Biochemist: The target is a four helix bundle protein from the Bacteroidota/Chlorobiota group: MKKNDLLERTFKFGVDCIKFLRNLPNYPEYKVIRFQICKSATSLEANYEESQAGSSLKDFRNKIRISLRETRETNYWLRIIKSLSDFESSELDTLLQESFELKNIFGSILNNTKDKDNNIN

The starting nanobody is: EVQLVESGGGLVQAGGSLRLSCAASGFTFSHAIMDWYRQAPGKQRVVVASILPNGNAEYSNSVKGRFTISRDNAKNTVYLQMNSLKPEDTAVYYCAALAVSSYSPAYMYWGQGTQVTVSS

A model of the two together, with the target as the first chain:
Amino acid sequence: MKKNDLLERTFKFGVDCIKFLRNLPNYPEYKVIRFQICKSATSLEANYEESQAGSSLKDFRNKIRISLRETRETNYWLRIIKSLSDFESSELDTLLQESFELKNIFGSILNNTKDKDNNIN
Amino acid sequence: EVQLVESGGGLVQAGGSLRLSCAASGFTFSHAIMDWYRQAPGKQRVVVASILPNGNAEYSNSVKGRFTISRDNAKNTVYLQMNSLKPEDTAVYYCAALAVSSYSPAYMYWGQGTQVTVSS
Repeated sequence: MKKNDLLERTFKFGVDCIKFLRNLPNYPEYKVIRFQICKSATSLEANYEESQAGSSLKDFRNKIRISLRETRETNYWLRIIKSLSDFESSELDTLLQESFELKNIFGSILNNTKDKDNNIN
Repeated sequence: EVQLVESGGGLVQAGGSLRLSCAASGFTFSHAIMDWYRQAPGKQRVVVASILPNGNAEYSNSVKGRFTISRDNAKNTVYLQMNSLKPEDTAVYYCAALAVSSYSPAYMYWGQGTQVTVSS
């Protein structure tokens, strides 16, 4: 694959999270979790898209840092759902794995750009 | 397979100019951050210029005002125009790319380098 699929991948992840949330039971704790994941999963994608239009390396890294934080939060709430669930869900397991992989991708971007952040302007 | 191939190095007198080119393949060039690094004899490899996908460029203090990085996304090529060269610019110059893949963590890719020698 020679094009940047991460824009498509993060968009799909956000949408898949929202679709999954529609299927959760209507217990009060899930109302909070739905709100938090809906916010964090869409924010991670939006900030990654904004990073592509960044005016500087510092701006780019700031947007990636936000995407990373939101990805970690999405993973956290998905793990909460798994701990609360009385049922097996391959969809949840797929989202958990995807959030973990996205976290590693955003982390590697920051890791591979940190030396430049201090040495160019 | 990712490939970065530098060219345009050589011997030049102090005060002169050179233009380096780096031809890239095997990744989505238009979405990559492209860099030039240099390594002087006995020194660590250091970044001298970086260009974002949208064309915005940043420079080290040692080259700012003398060097210009540019990119041609249609030709998958990044350039380094080096003006007012000084003997301390003598180094092997490396093209580098930060490429993002949906299959793996982001990687830095490196060319093999091109020698620039500035004589006094």

Structural biologist: All the structures and binding effects here are predictions drawn from computer-built interfaces, not measurements.

Biochemist: Numbering sequentially along each chain, the first round is M108T in CDR3. Does this variant hold on to the target more tightly?

Structural biologist: The prediction says yes, and it becomes the baseline. Met108 only grazes the target's Asn112, whereas threonine hydrogen-bonds to it through both side chain and backbone. A short polar residue probably suits that amide better.

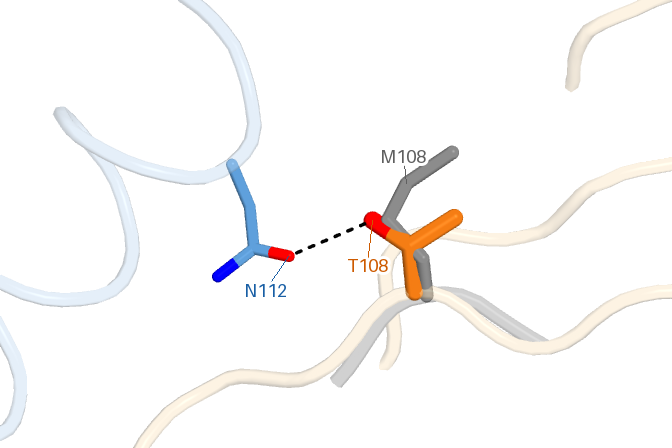
M108T beside target Asn112, with the old side chain gray, the new one orange and target residues blue. Throughout, dashed lines are the polar contacts of just the one model drawn; the text follows the consensus of the predictions, so the two can differ.

Biochemist: Does Y103W, also in CDR3, bind more tightly than the baseline?

Structural biologist: No, it is predicted to bind about as tightly, so Tyr103 stays. Either ring merely brushes the target's Arg9, so the larger one apparently has little to offer.

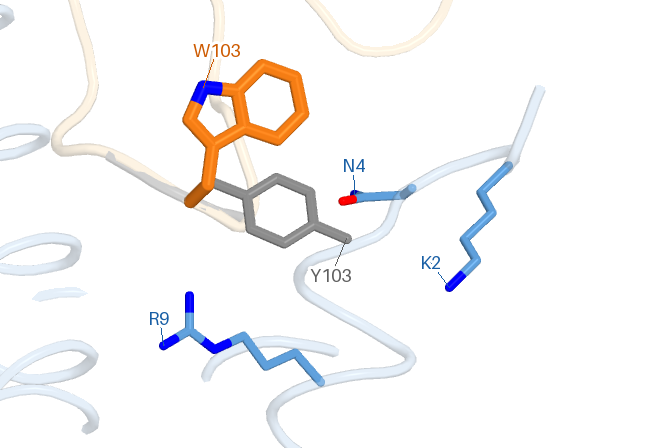
Y103W with target Lys2, Asn4 and Arg9.

Biochemist: Would you expect A106L to help CDR3 engage the target?

Structural biologist: No, I'd expect it to hinder engagement severely. Ala106 nestles against the target's Ser108 and Ile109, and its backbone hydrogen-bonds to Ser108 and Asn112. Leucine yields no reliable bound model, perhaps because it cannot fit so close to the helix.

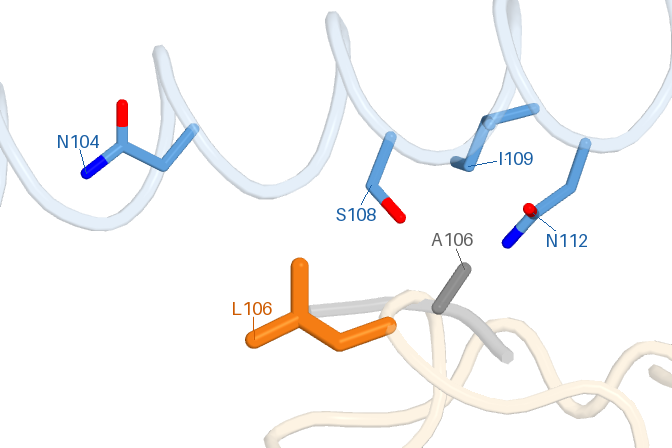
A106L with target Ser108, Ile109 and Asn112.

Biochemist: Should N54S, in CDR2, go into affinity maturation?

Structural biologist: It's optional; predicted binding hardly changes, and the baseline keeps Asn54. Both residues hydrogen-bond to the backbone of target Gly54. Serine adds packing against target Ala53, and binder Leu52 reaches target Leu57, but binder Thr108 loses its backbone bond to Asn112.

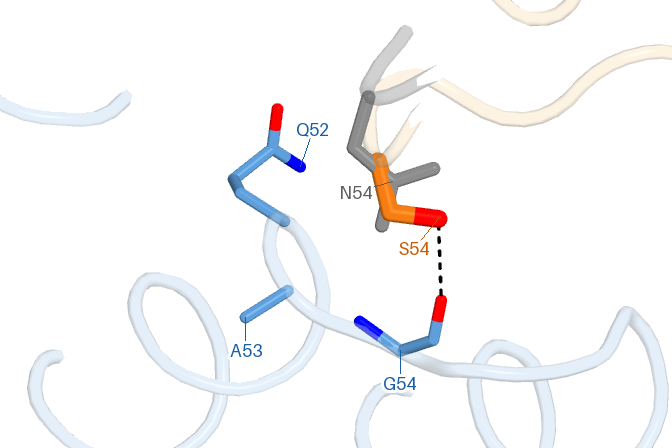
N54S with target Gln52, Ala53 and Gly54.

Biochemist: Does nearby N56S tighten the nanobody's hold?

Structural biologist: Seemingly not; the modelled grip stays similar, so Asn56 remains. Asparagine and serine both rest against Ser55 in a target loop, and either small polar side chain appears adequate.

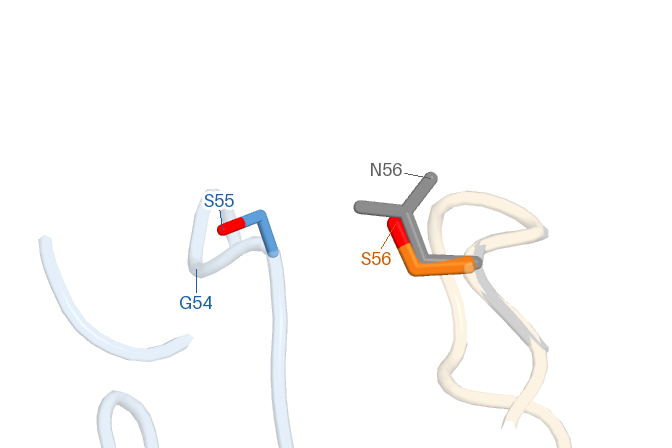
N56S with target Gly54 and Ser55.

Biochemist: Back in CDR3, does A106G bind more tightly than the baseline?

Structural biologist: No, less tightly, by the prediction. Glycine keeps the backbone bond to target Asn112 but loses the one to Ser108, along with the packing against Ser108 and Ile109. Binder Thr108 also loses its bonds to Asn112. Given the leucine result, alanine's methyl probably fills a small space, and it may steady the loop too.

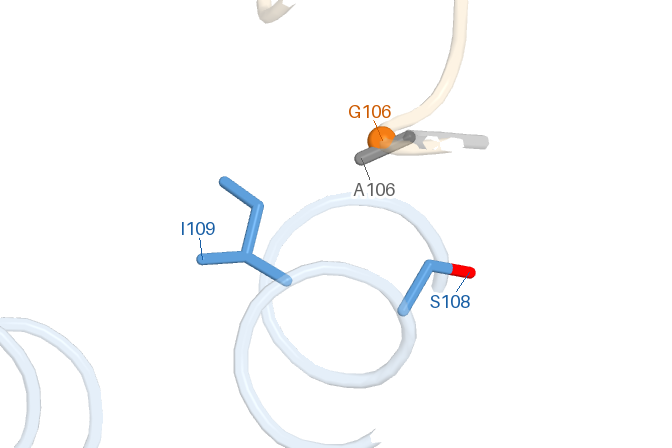
A106G with target Ser108 and Ile109.

Biochemist: Would you expect V100A, in the same loop, to help engagement?

Structural biologist: No, it is predicted to hinder it. Val100 touches the target's Leu6 and Ile109, while alanine reaches only Leu6. The binder's His31 and Asn54 gain contacts, but its Ala106 stops packing against Ser108 and its Thr108 no longer bonds to Asn112. Less hydrophobic bulk may leave CDR3 poorly seated.

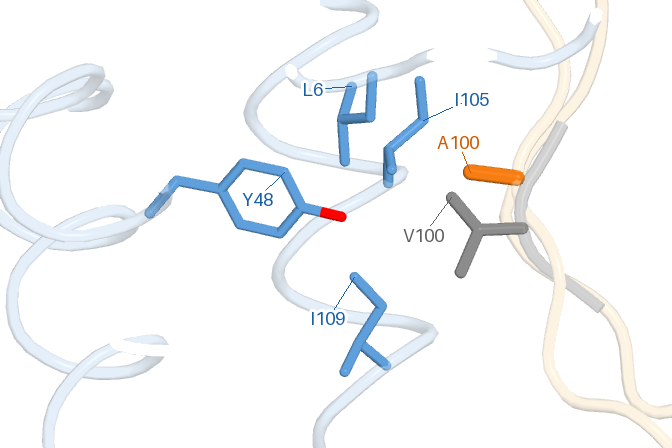
V100A with target Leu6, Tyr48, Ile105 and Ile109.

Biochemist: Should the CDR3 substitution T108Q be carried forward?

Structural biologist: No; it undermines computed binding. Glutamine only skims the target's Asn112 and Lys116, giving up threonine's hydrogen bonds, and binder Ala106 loses its packing against Ser108. Polarity alone seems insufficient: like methionine, glutamine may be too long.

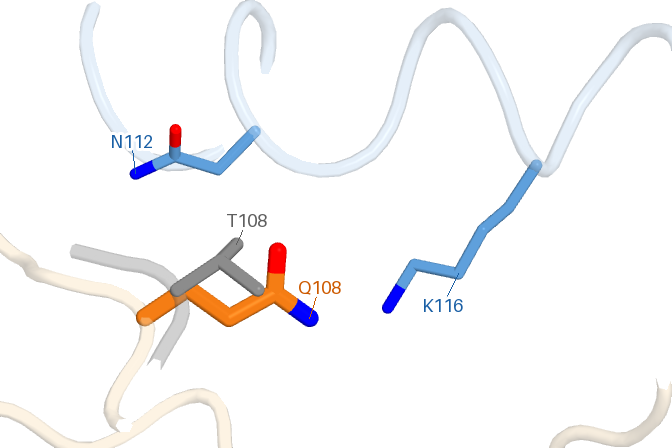
T108Q with target Asn112 and Lys116.

Biochemist: Does the E58V variant, altered in CDR2, hold on more tightly?

Structural biologist: Seemingly not; its predicted grip loosens drastically. Glu58 lies against the target's Ser56, Ile120 and Asn121 and hydrogen-bonds to the backbone of Leu57. Valine's side chain cannot make that bond, a plausible cause, though the variant has no trustworthy pose to inspect.

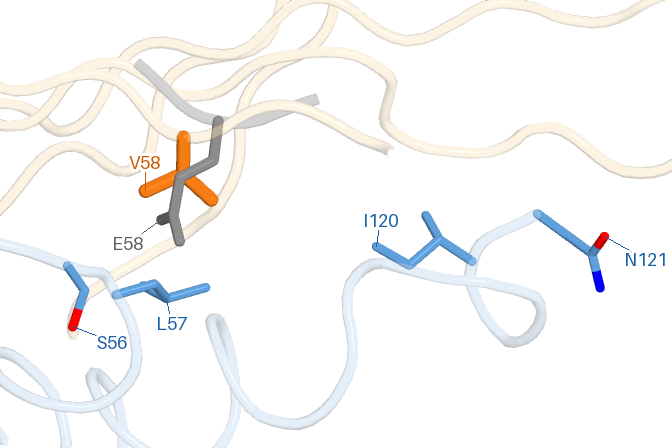
E58V with target Ser56, Leu57, Ile120 and Asn121.

Biochemist: Does S102A, in CDR3, bind more tightly than the baseline?

Structural biologist: Yes, more tightly in the prediction, so it joins M108T. The backbone bond to target Arg9 persists, while packing shifts from the target's Asn4 to Asp5 in the helix. The hydroxyl appears dispensable, and a methyl may sit better there.

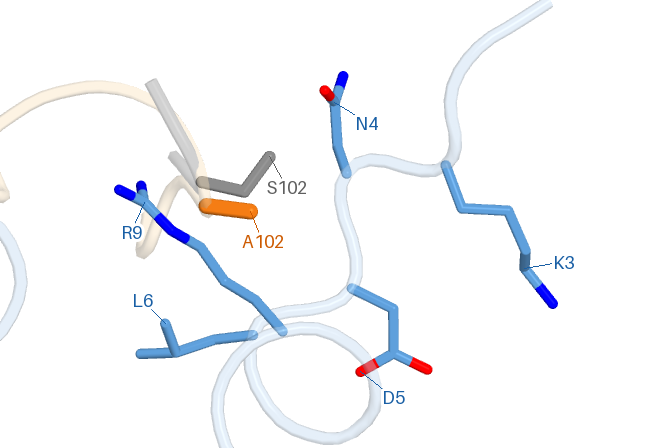
S102A with target Asn4, Asp5 and Arg9.

Biochemist: Would you expect S50D, in CDR2, to help the binder engage?

Structural biologist: No, I'd expect it to hinder engagement greatly. Ser50 lightly touches the target's Lys116 and Ile120. Aspartate presses against Ile120, and the binder's Tyr59 and Lys64 lose their hydrogen bonds to target Asn121. A charge beside that hydrophobic side chain may displace the target's tail.

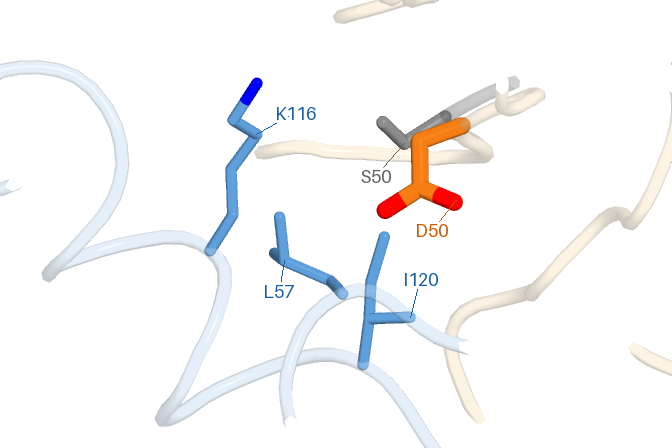
S50D with target Leu57, Lys116 and Ile120.

Biochemist: Should Y59R, further along CDR2, go into affinity maturation?

Structural biologist: No; it weakens predicted binding. Tyr59 makes a backbone-to-backbone hydrogen bond with target Asn121, whereas arginine has only glancing contact with Ile120 and Asn121. The side chain may influence how that backbone is presented.

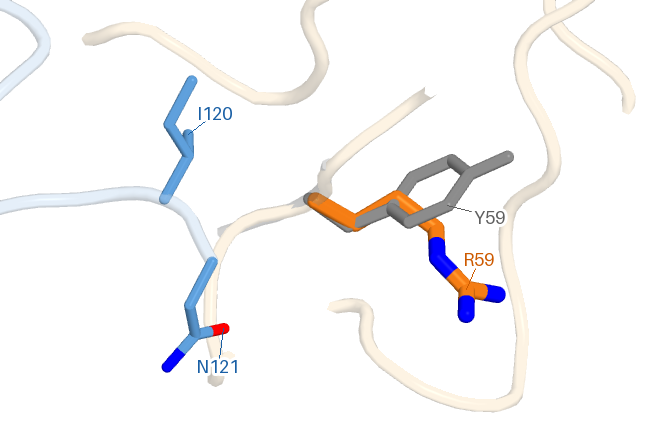
Y59R with target Ile120 and Asn121.

Biochemist: Does D35E, in CDR1, give a firmer hold?

Structural biologist: Seemingly not; the computed grip is far looser. Both acids form a salt bridge with target Lys116. However, the binder's Glu58, Tyr59 and Lys64 all lose contacts with target Asn121, although its His31 and Leu52 gain some packing. The extra methylene may preserve the bridge at the cost of shifting the tail.

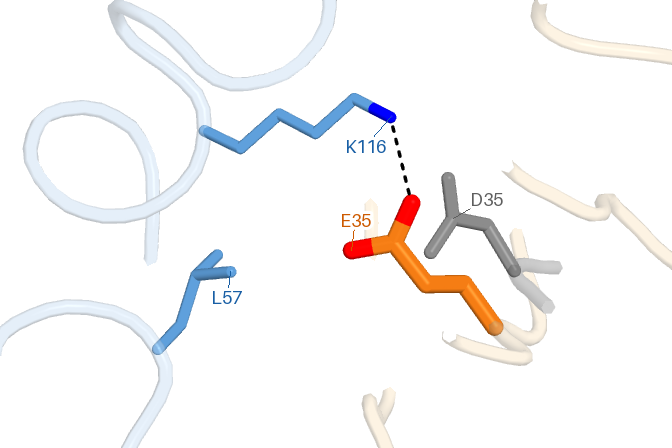
D35E with target Leu57 and Lys116.

Biochemist: Does E58W, in CDR2, bind more tightly than the baseline?

Structural biologist: No, it is predicted to bind far less tightly. No dependable pose emerges, so its contacts are unknown. I infer that a bulky indole cannot replace a carboxylate lodged between the target's Ser56 loop and its tail.

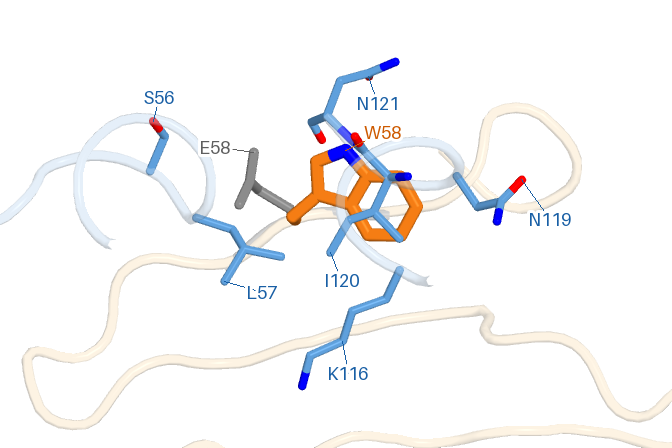
E58W laid onto the earlier design's pose, with target Ser56, Leu57, Ile120 and Asn121.

Biochemist: Would you expect V100I to help CDR3 engage?

Structural biologist: Yes, it is predicted to help, and it enters the baseline. In this round valine and isoleucine both pack against target Ile109, so the contacts don't explain the gain. Fuller hydrophobic coverage would fit both this result and alanine's.

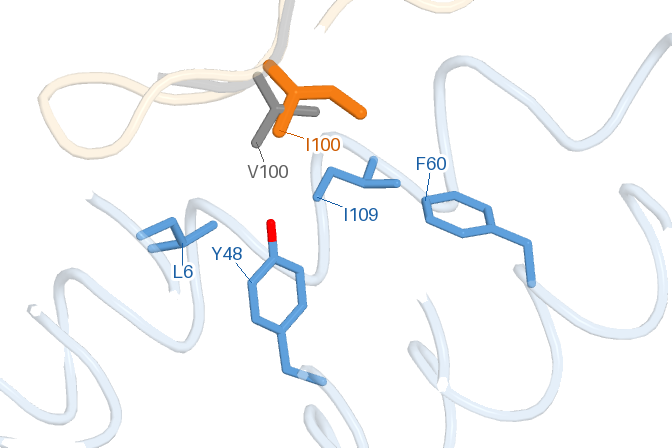
V100I with target Leu6, Tyr48, Phe60 and Ile109.

Biochemist: Should the CDR2 substitution E58D be carried forward?

Structural biologist: Yes; it boosts modelled binding and is kept. Aspartate retains the packing against target Ser56, Ile120 and Asn121 and the bond to Leu57's backbone. Binder Leu52 now also meets the target's Leu57 and Phe60, so the shorter acid may draw CDR2 closer.

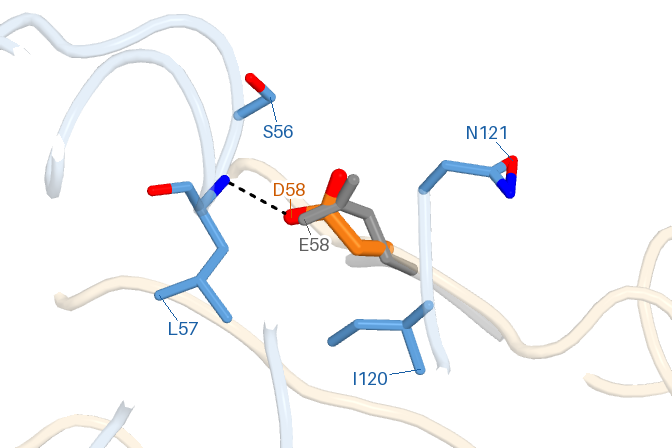
E58D with target Ser56, Leu57, Ile120 and Asn121.

Biochemist: Does D35K, in CDR1, hold the target more tightly?

Structural biologist: Seemingly not; the predicted grip slackens sharply. The salt bridge to target Lys116 disappears, leaving faint contacts with Leu57, Asn112, Thr113 and Asp115. Binder Val47 and Asp58 lose their packing against target Ile120, and Asp58 also leaves Asn121. Repulsion between the lysines probably contributes.

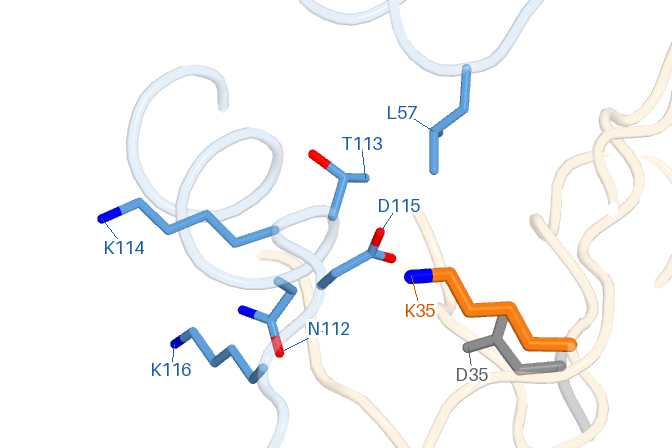
D35K with target Leu57, Asn112, Thr113, Asp115 and Lys116.

Biochemist: Does Y59F, in CDR2, bind more tightly than the baseline?

Structural biologist: No, about as tightly in the prediction, so Tyr59 stays. Phenylalanine preserves the backbone bond with target Asn121, though binder Leu52 slips off target Leu57. Set beside arginine, this suggests that the ring matters more than its hydroxyl.

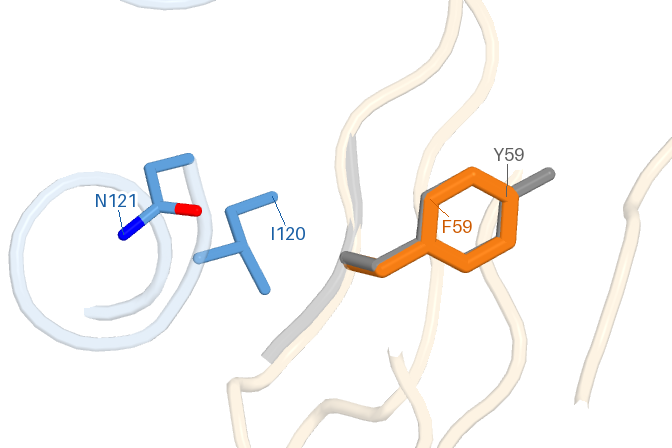
Y59F with target Ile120 and Asn121.

Biochemist: Which design ranks highest overall?

Structural biologist: The one combining M108T, S102A, V100I and E58D. It has a confidently modelled interface and is predicted to bind far better than the start.

Its sequence is: EVQLVESGGGLVQAGGSLRLSCAASGFTFSHAIMDWYRQAPGKQRVVVASILPNGNADYSNSVKGRFTISRDNAKNTVYLQMNSLKPEDTAVYYCAALAISAYSPAYTYWGQGTQVTVSS

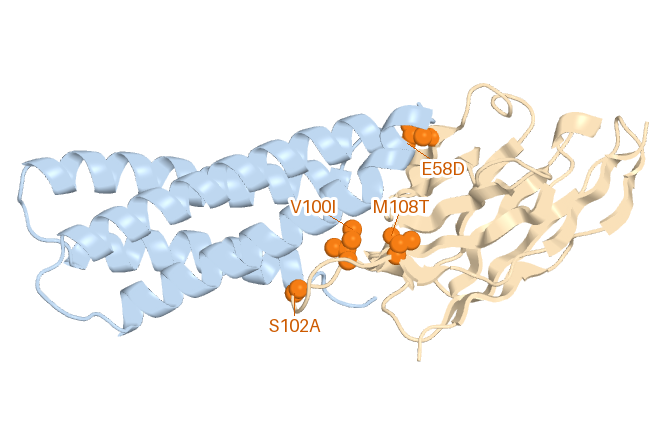
The final complex, with the target pale blue, the binder pale orange and side chains that differ from the start as orange spheres.

Biochemist: So what does this target want from a binder?

Structural biologist: In CDR3, the predictions favor a close fit against the helices. That means isoleucine at 100 against target Ile109, alanine at 102 by target Asp5 and Arg9, alanine at 106 against target Ser108 and Ile109, and threonine at 108 bonding to target Asn112.

Elsewhere they favor short acids on the binder: Asp35 to pair with target Lys116, and Asp58 to link the target's Ser56 loop with its tail. An aromatic residue at binder position 59 seems to support the backbone bond to target Asn121. Positions 54 and 56 tolerate serine, and 103 tryptophan, without clear gain.

They argue against shrinking the binder's residue 100, using leucine or glycine at 106, or placing long side chains at 108. They also disfavor aspartate at 50, arginine at 59, valine or tryptophan at 58, and glutamate or lysine at 35. Reach matters alongside chemistry: even with the charge unchanged, a single methylene can alter predicted binding greatly.